The target is a probable Fe(2+)-trafficking protein, possibly a single domain of it. The site spans helical residues and neighbouring loops, and the binder is a nanobody (VHH). All structures and effects described here come from a prediction model and may not reflect real binding.

Target sequence: MTRTVLCRKYKEELPGLERPPYPGAKGEDIYNHVSQQAWGDWQKHQTLLINERRLNMMNAEDRKFLQGEMDKYLSGEEYAKADGYVPPAE

Starting nanobody: QVQLVESGGGSVQAGGSLRLSCAASGYISSDYNAGWFRQAPGKEREGVAALMPALGITYYADSVKGRFTVSLDNAKNTVYLQMNSLKPEDTALYYCAATNYLPFDVFDSKFYSYWGQGTQVTVSA

Predicted complex (target, then binder):
Amino acid sequence: MTRTVLCRKYKEELPGLERPPYPGAKGEDIYNHVSQQAWGDWQKHQTLLINERRLNMMNAEDRKFLQGEMDKYLSGEEYAKADGYVPPAE
Amino acid sequence: QVQLVESGGGSVQAGGSLRLSCAASGYISSDYNAGWFRQAPGKEREGVAALMPALGITYYADSVKGRFTVSLDNAKNTVYLQMNSLKPEDTALYYCAATNYLPFDVFDSKFYSYWGQGTQVTVSA
Repeated sequence: MTRTVLCRKYKEELPGLERPPYPGAKGEDIYNHVSQQAWGDWQKHQTLLINERRLNMMNAEDRKFLQGEMDKYLSGEEYAKADGYVPPAE
Repeated sequence: QVQLVESGGGSVQAGGSLRLSCAASGYISSDYNAGWFRQAPGKEREGVAALMPALGITYYADSVKGRFTVSLDNAKNTVYLQMNSLKPEDTALYYCAATNYLPFDVFDSKFYSYWGQGTQVTVSA
């Protein structure tokens, strides 16, 4: 039986993740409030951000930027546009 | 369930080379990401190299950059760590790790879901 969550991003009951994707409180928050679909969409967006902005995952500032963008993306709130970045059309 | 098995460890004199293998079994997503970690006695586990196939990017710790190369053989579900110009300070238990998501910190072990049991590398002066 597939568990569902009230997805914070899409604001409807959708299939949830089978386990937290990250350790700690962040992972628990995603597990309880983010659908499989929203998480998958974020993974694609994260890849786009890293490639288009040439982010270095070993750089603390770049990791902090990505974490902030994840929080905004998954929250359903509008996120700030970055220089040279254009969000995908819905 | 994914299981990881490292091999290729051993003893070598300084300046020598070894190639570690990390064979994966069970369900493997073509998008999984891999990391190599090491732990010397009395030290904390540290990241050494990481491979993110969906990004086409590899990462290396400064201490091994230019000497170590990580690679993937998709057909064999095997990740390799080629270690050249080995130094005594490279002596450690080497672990292979994997995850299905892009980790925010490629060298933070907490982001990796699957772990091997490790293979010992000893480099004598």

Numbering runs sequentially along each chain, without an antibody scheme. Swapped residues are always the binder's, and their contact partners are the target's.

## Trial 1

L102->I + D105->E alters CDR3 of the starting design, whose uncertain placement leaves the old contacts unknown. Introduced into the binder, the pair gives an improved predicted affinity and is kept. I102 packs against target Q46, T47 and I50, and its backbone hydrogen-bonds to Q43. E105 forms a salt bridge with target R63, perhaps helped by glutamate's longer reach, although neither swap is tested alone.

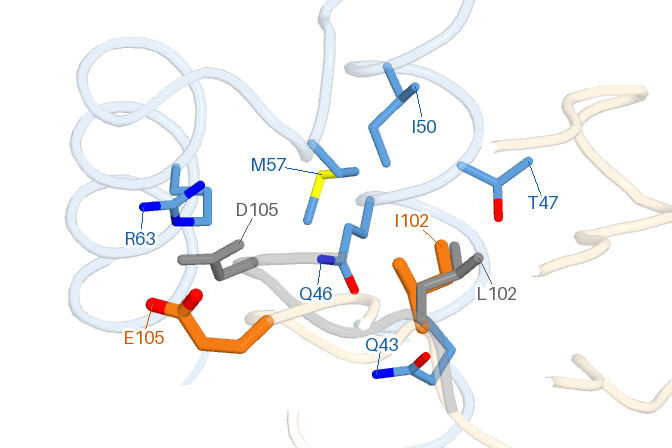
L102->I + D105->E with target Q43, Q46, T47, I50, M57 and R63; old side chains are gray, new ones orange and target residues blue. These views use one predicted model apiece and draw its polar contacts as dashes; the text goes by what most predictions agree on, which may be fewer bonds.

## Trial 2

Y59->M + Y114->W replaces two tyrosines. Y59 (CDR2) lies against target M57 and M58 and hydrogen-bonds to the M57 backbone, while Y114 (CDR3) hydrogen-bonds to target R19. Once the pair is introduced, the modelled interaction weakens. The binder has no reliable placement, possibly because both hydroxyl groups are gone.

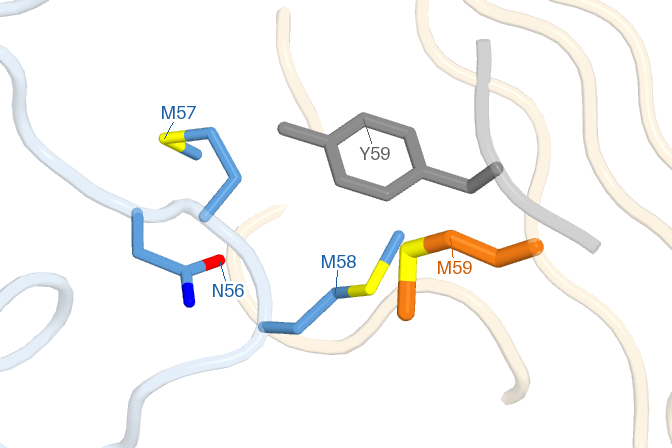
Y59->M with target N56, M57 and M58.

## Trial 3

In I57->S + Y59->I + F111->G, I57 (CDR2) only grazes target I50, Y59 meets target M57 and M58, and F111 (CDR3) rests on target Y22 and P23. Per the model, the combination probably lowers affinity sharply. The pose becomes uncertain, plausibly because removing two aromatic rings strips away much nonpolar contact.

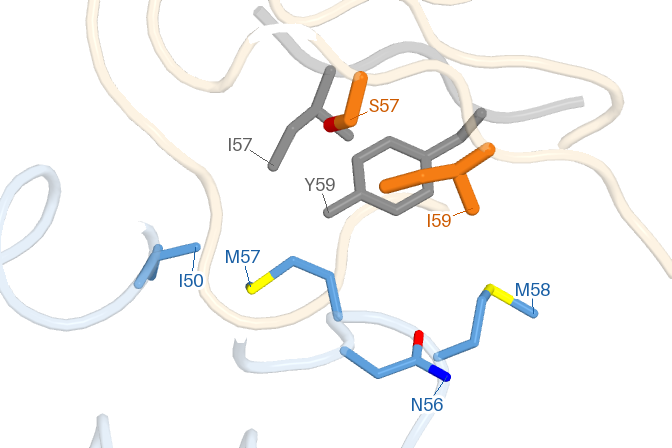
Y59->I and I57->S with target I50, N56, M57 and M58.

## Trial 4

I57->L changes the branching of a side chain that grazes target I50. The variant should bind about as well as the running best, which stays in place. Leucine makes the same marginal contact, so the two isomers appear interchangeable here.

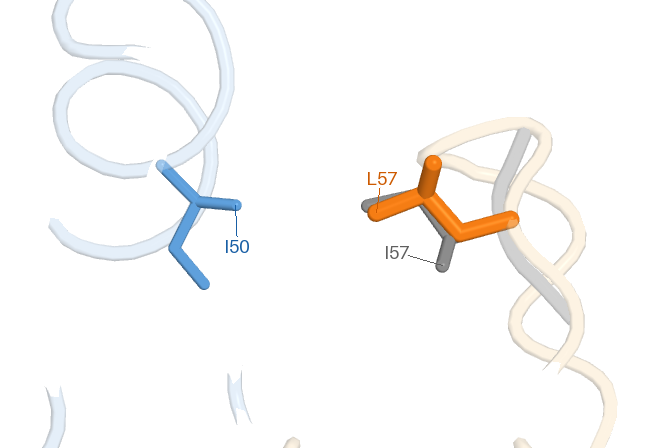
I57->L with target I50.

## Trial 5

I28->G + I57->K + F104->L spans all three CDRs. I28 has no stable partner, I57 grazes target I50, and F104 contacts target Y22, R63, L66 and Q67. The predicted outcome, relative to the running best, is a gain, and all three swaps carry forward.

G28 makes no steady contact, K57 packs on target I50, and L104 sits against Y22 and M70. The binder's I102 gains a backbone hydrogen bond to target Y22, while E105 loses its salt bridge. The smaller leucine may let CDR3 settle differently, but the credit cannot be divided.

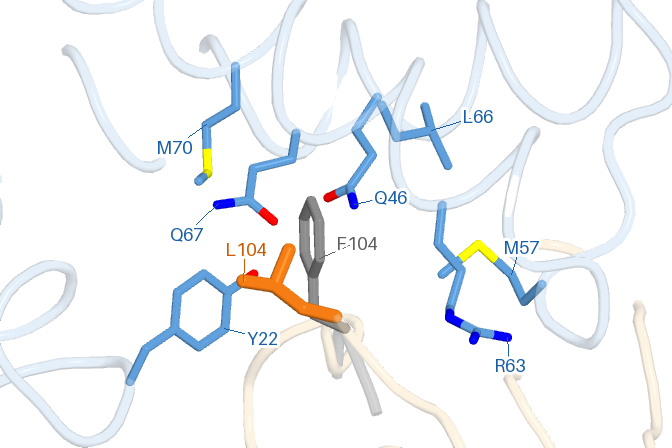
F104->L with target Y22, Q46, M57, R63, L66, Q67 and M70.

## Trial 6

F107->L replaces a CDR3 ring that rests on target M58. With this swap, the complex is predicted to form more readily, and the variant becomes the running best. L107 keeps the same partner, so the contacts alone do not explain the gain. A smaller aliphatic group may fit the methionine better.

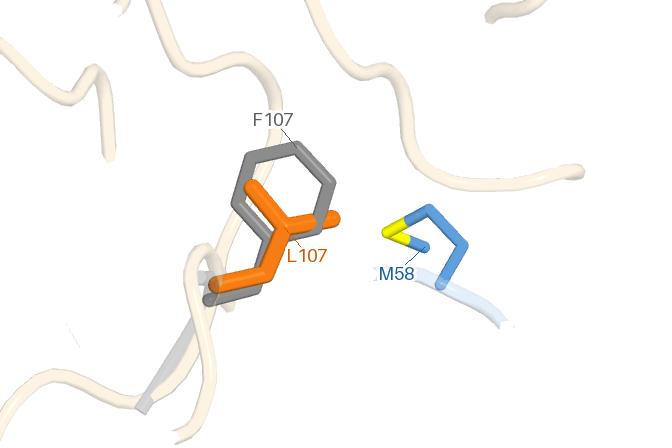
F107->L with target M58.

## Trial 7

A54->R + L55->R + I102->L + L104->H alters CDR2 and CDR3. A54 brushes target T47 and N51, and L55 covers T47 and I50. I102 contacts target Q46 and I50 and makes backbone hydrogen bonds to Y22 and Q43, while L104 meets Y22 and M70. Introduced together, the swaps give a severely compromised predicted affinity. No dependable pose remains, perhaps because charged or polar groups replace nonpolar ones at three positions.

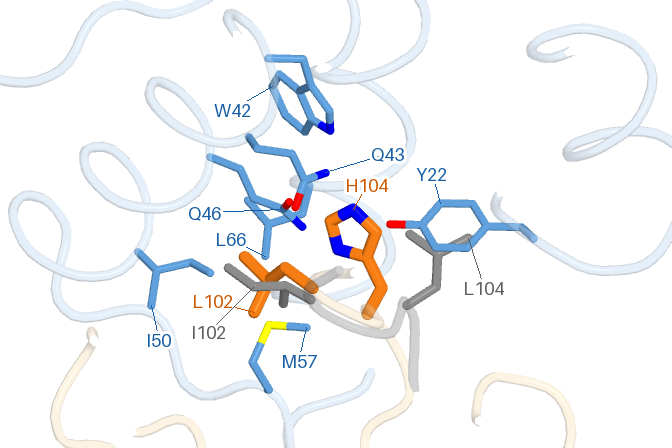
I102->L and L104->H, overlaid on the earlier design's pose, with target Y22, W42, Q43, Q46, I50, M57 and L66.

## Trial 8

In L55->S + Y59->R + Y101->S, L55 covers target T47 and I50, Y59 meets M57 and M58, and Y101 (CDR3) lies against P21, W39 and Q43. Once these swaps are introduced, the modelled interaction weakens greatly. The binder cannot be placed with confidence, and the likely cause is the loss of three packing side chains at once.

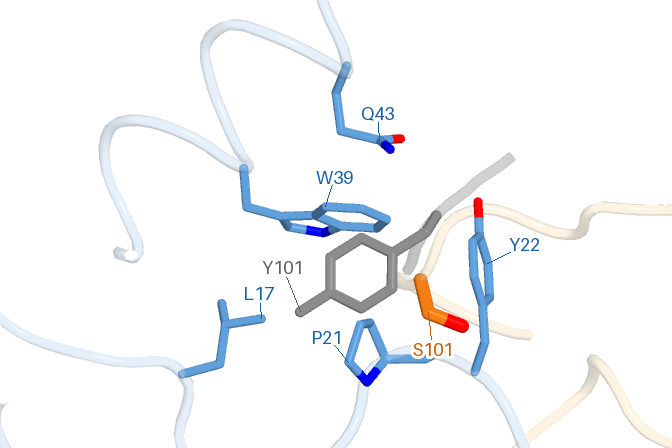
Y101->S, overlaid on the earlier design's pose, with target L17, P21, Y22, W39 and Q43.

## Trial 9

L55->F + E105->W + Y114->P changes the residues facing target T47 and I50, R63, and R19, respectively. Per the model, the set probably lowers affinity substantially. F55 and W105 keep their predecessors' partners, but P114 loses the hydrogen bond to target R19. That loss, proline's backbone constraint or the added bulk could each contribute.

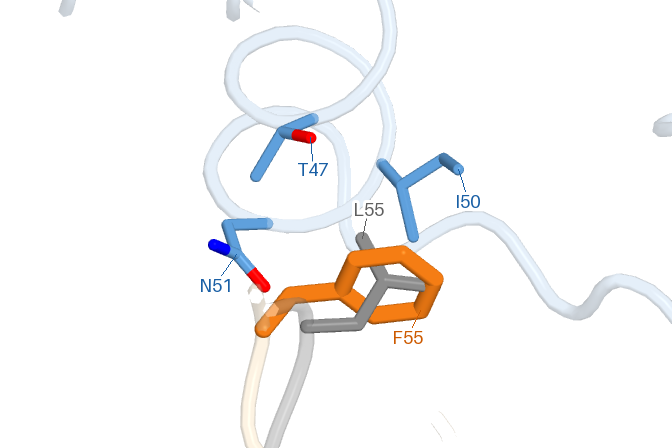
L55->F with target T47, I50 and N51.

## Trial 10

L55->R alone replaces the leucine covering target T47 and I50. The variant should bind far less tightly than the running best. Its placement is uncertain, which suggests that this largely nonpolar patch does not accommodate a long, charged side chain here. This swap could by itself account for trial 7.

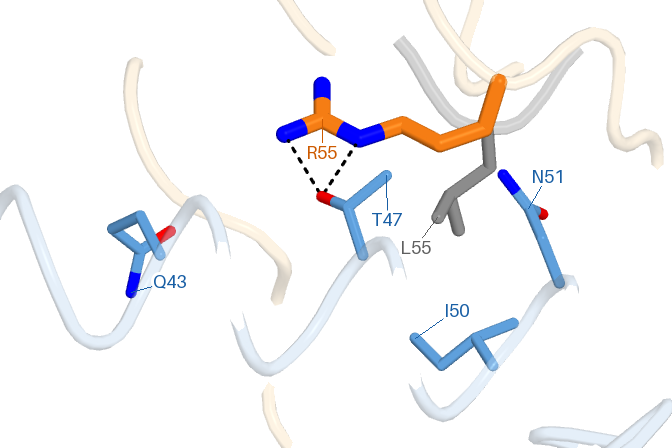
L55->R with target Q43, T47, I50 and N51.

## Trial 11

K110->D reverses the charge of a CDR3 residue touching target P23. The predicted outcome against the running best is a wash, and the swap is not kept. D110 still touches the uncharged proline, so charge seems to matter little here.

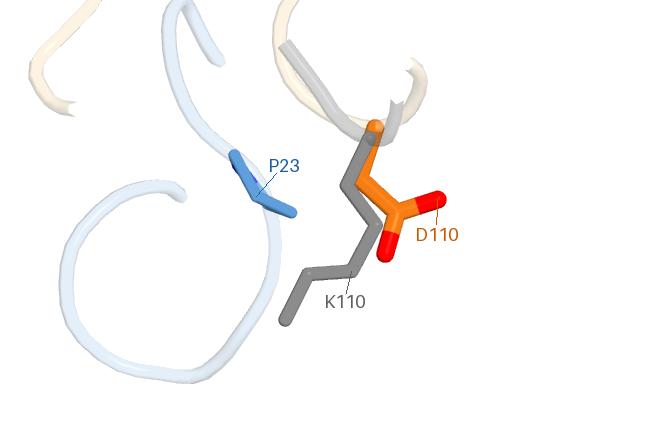
K110->D with target P23.

## Trial 12

Y101->V + F111->V shrinks two CDR3 residues, the first lying on target P21, W39 and Q43, the second on Y22 and P23. With both swaps, the complex is predicted to form much less readily. The pose is unresolved. Flat rings pack well against prolines and other aromatics, and valine is probably too small to substitute at one or both positions.

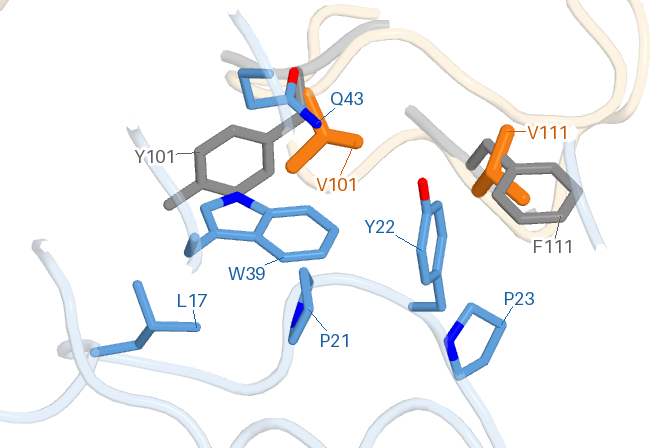
Y101->V + F111->V with target L17, P21, Y22, P23, W39 and Q43.

## Trial 13

L55->E + E105->D changes the leucine on target T47 and I50 and shortens the acid beside target R63. Introduced into the binder, the pair gives a compromised predicted affinity. Both positions keep their partners, E55 adds a hydrogen bond to target T47, and the binder's L104 reaches target Q67. The cost of placing a carboxylate against I50 may outweigh these additions, though D105 could share the blame.

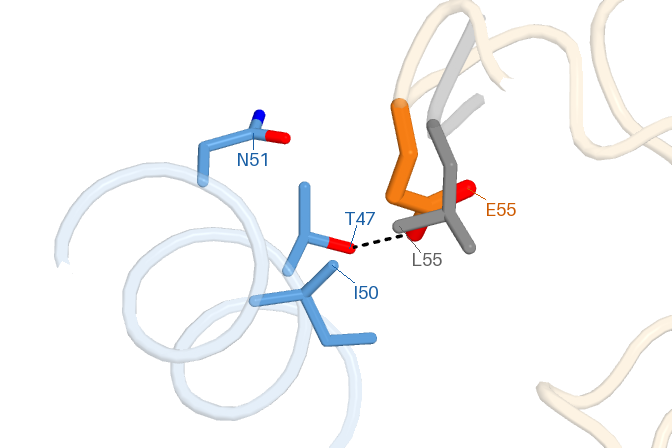
L55->E with target T47, I50 and N51.

## Trial 14

In A54->V + L55->S + K57->N + F111->V, A54 brushes target T47 and N51, L55 covers T47 and I50, K57 meets I50, and F111 rests on Y22 and P23. Once the four swaps are introduced, the modelled interaction weakens markedly. No reliable pose emerges, plausibly because packing is reduced at both the helix and the loop of the target.

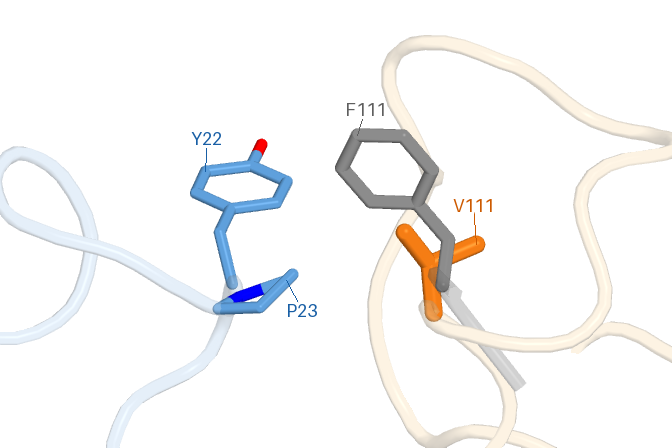
F111->V with target Y22 and P23.

## Trial 15

K57->V shortens a side chain that packs on target I50. Per the model, it probably lowers affinity. V57 has no steady partner, although the binder's L104 picks up target Q67. Since isoleucine and leucine only graze I50, lysine's long hydrocarbon stem may supply reach that the branched residues lack.

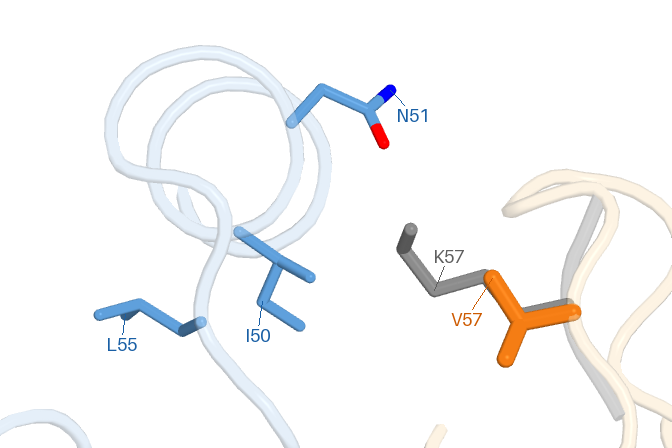
K57->V with the target's I50, N51 and L55.

## Trial 16

Y59->R + F111->L + Y114->F affects the contacts with target M57 and M58, Y22 and P23, and R19, respectively. The variant should bind much less tightly than the running best. Its position on the target is uncertain. The loss of two rings and of the hydroxyl at 114 offers several possible causes, which this trial cannot separate.

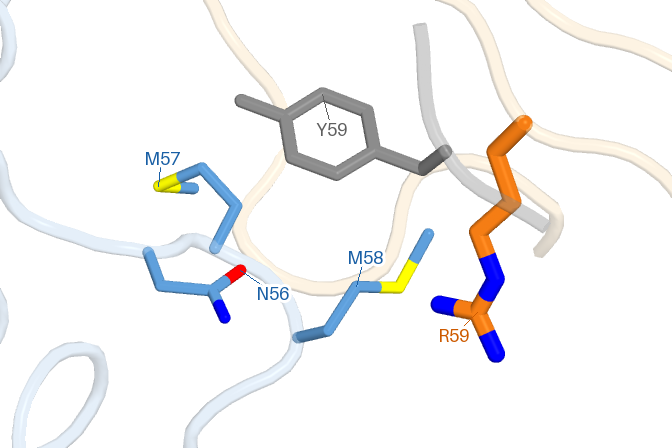
Y59->R with target N56, M57 and M58.

## Trial 17

N100->K changes a CDR3 residue with no stable target partner. The predicted outcome relative to the running best is a gain, and the swap is kept. K100 also has no steady partner. The binder's L104 gains target Q67, and I102 loses its backbone hydrogen bond to target Q43. The Q67 contact also appears in weaker variants, so the contacts leave this result unexplained.

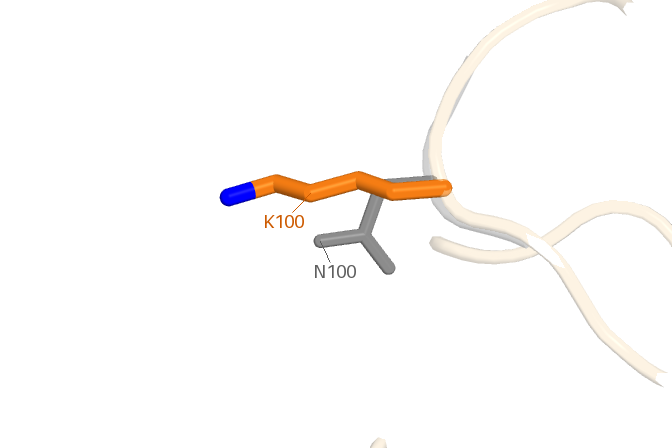
N100->K, with no target residue near enough to draw.

## Trial 18

P53->R + A54->P + K110->D + S113->D alters the margins of the interface. P53 and S113 have no stable partners, A54 brushes target T47 and N51, and K110 touches target P23. With these swaps, the complex is predicted to form more readily, and all four carry forward.

R53 and D113 make no steady contact, P54 grazes target T47, and D110 only brushes P23. No new contact explains the gain. K110->D alone is neutral in trial 11, so the others may matter more, perhaps by reshaping CDR2 as its proline moves one position.

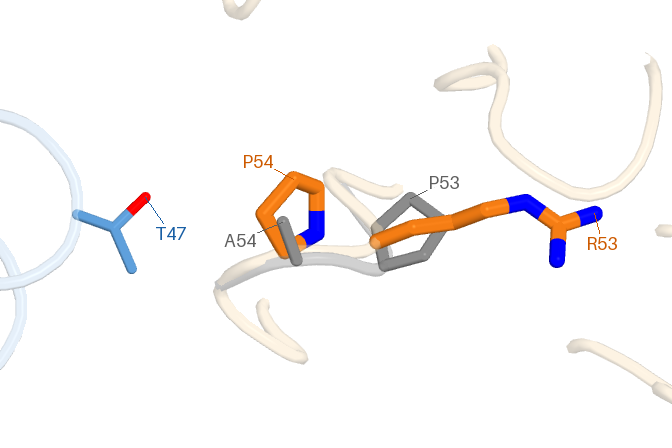
A54->P and P53->R with target T47.

## Trial 19

F111->Y adds a hydroxyl to the ring on target Y22 and P23. Introduced into the binder, it leaves predicted affinity about the same and is not kept. Y111 retains both partners, although the binder's K57 loses its packing on target I50. Either ring appears to suit this loop.

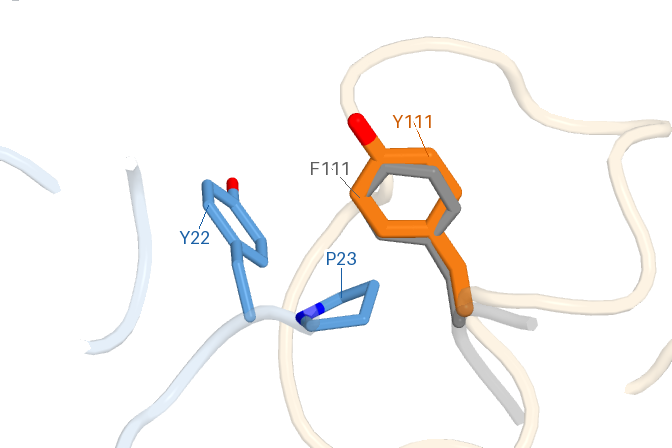
F111->Y with target Y22 and P23.

## The final design and the target's preferences

The best design overall comes from trial 18. It has a confidently modelled interface and is predicted to bind far better than the start.

Final nanobody: QVQLVESGGGSVQAGGSLRLSCAASGYGSSDYNAGWFRQAPGKEREGVAALMRPLGKTYYADSVKGRFTVSLDNAKNTVYLQMNSLKPEDTALYYCAATKYIPLEVLDSDFYDYWGQGTQVTVSA

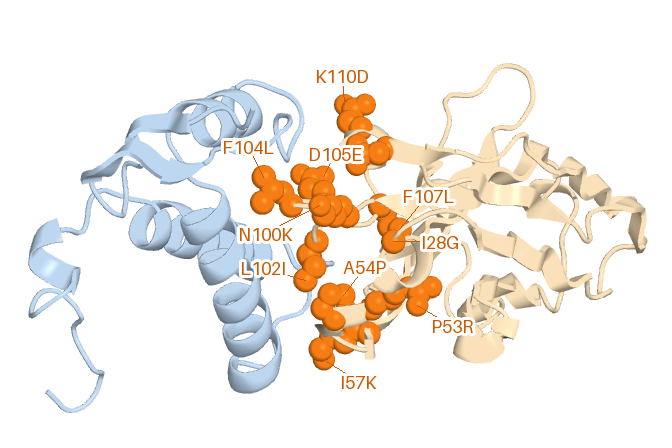
The whole final complex, with the target pale blue, the binder pale orange and side chains that differ from the start as orange spheres.

The predictions favor a largely nonpolar interface. Binder Y101 covers target P21, W39 and Q43, and F111, for which tyrosine also serves, covers target Y22 and P23. Binder I102 packs on target Q46 and hydrogen-bonds through its backbone to Y22, while L104 meets Y22 and M70. Target M57 and M58 are held by binder Y59, with V106 on M57 and L107 on M58, where leucine is preferred to phenylalanine. Around target T47 and I50, the model favors leucine at binder position 55 and the long lysine at 57.

The clearest swaps to avoid are arginine at binder position 55 and valine at 57, each unfavorable on its own. Every variant that replaces L55, Y59, Y101 or Y114, or removes the ring at 111, is predicted to bind worse, though most of this evidence comes from combined swaps. Binder position 110 tolerates either charge, and swaps at the margins can improve predicted binding without making contacts of their own.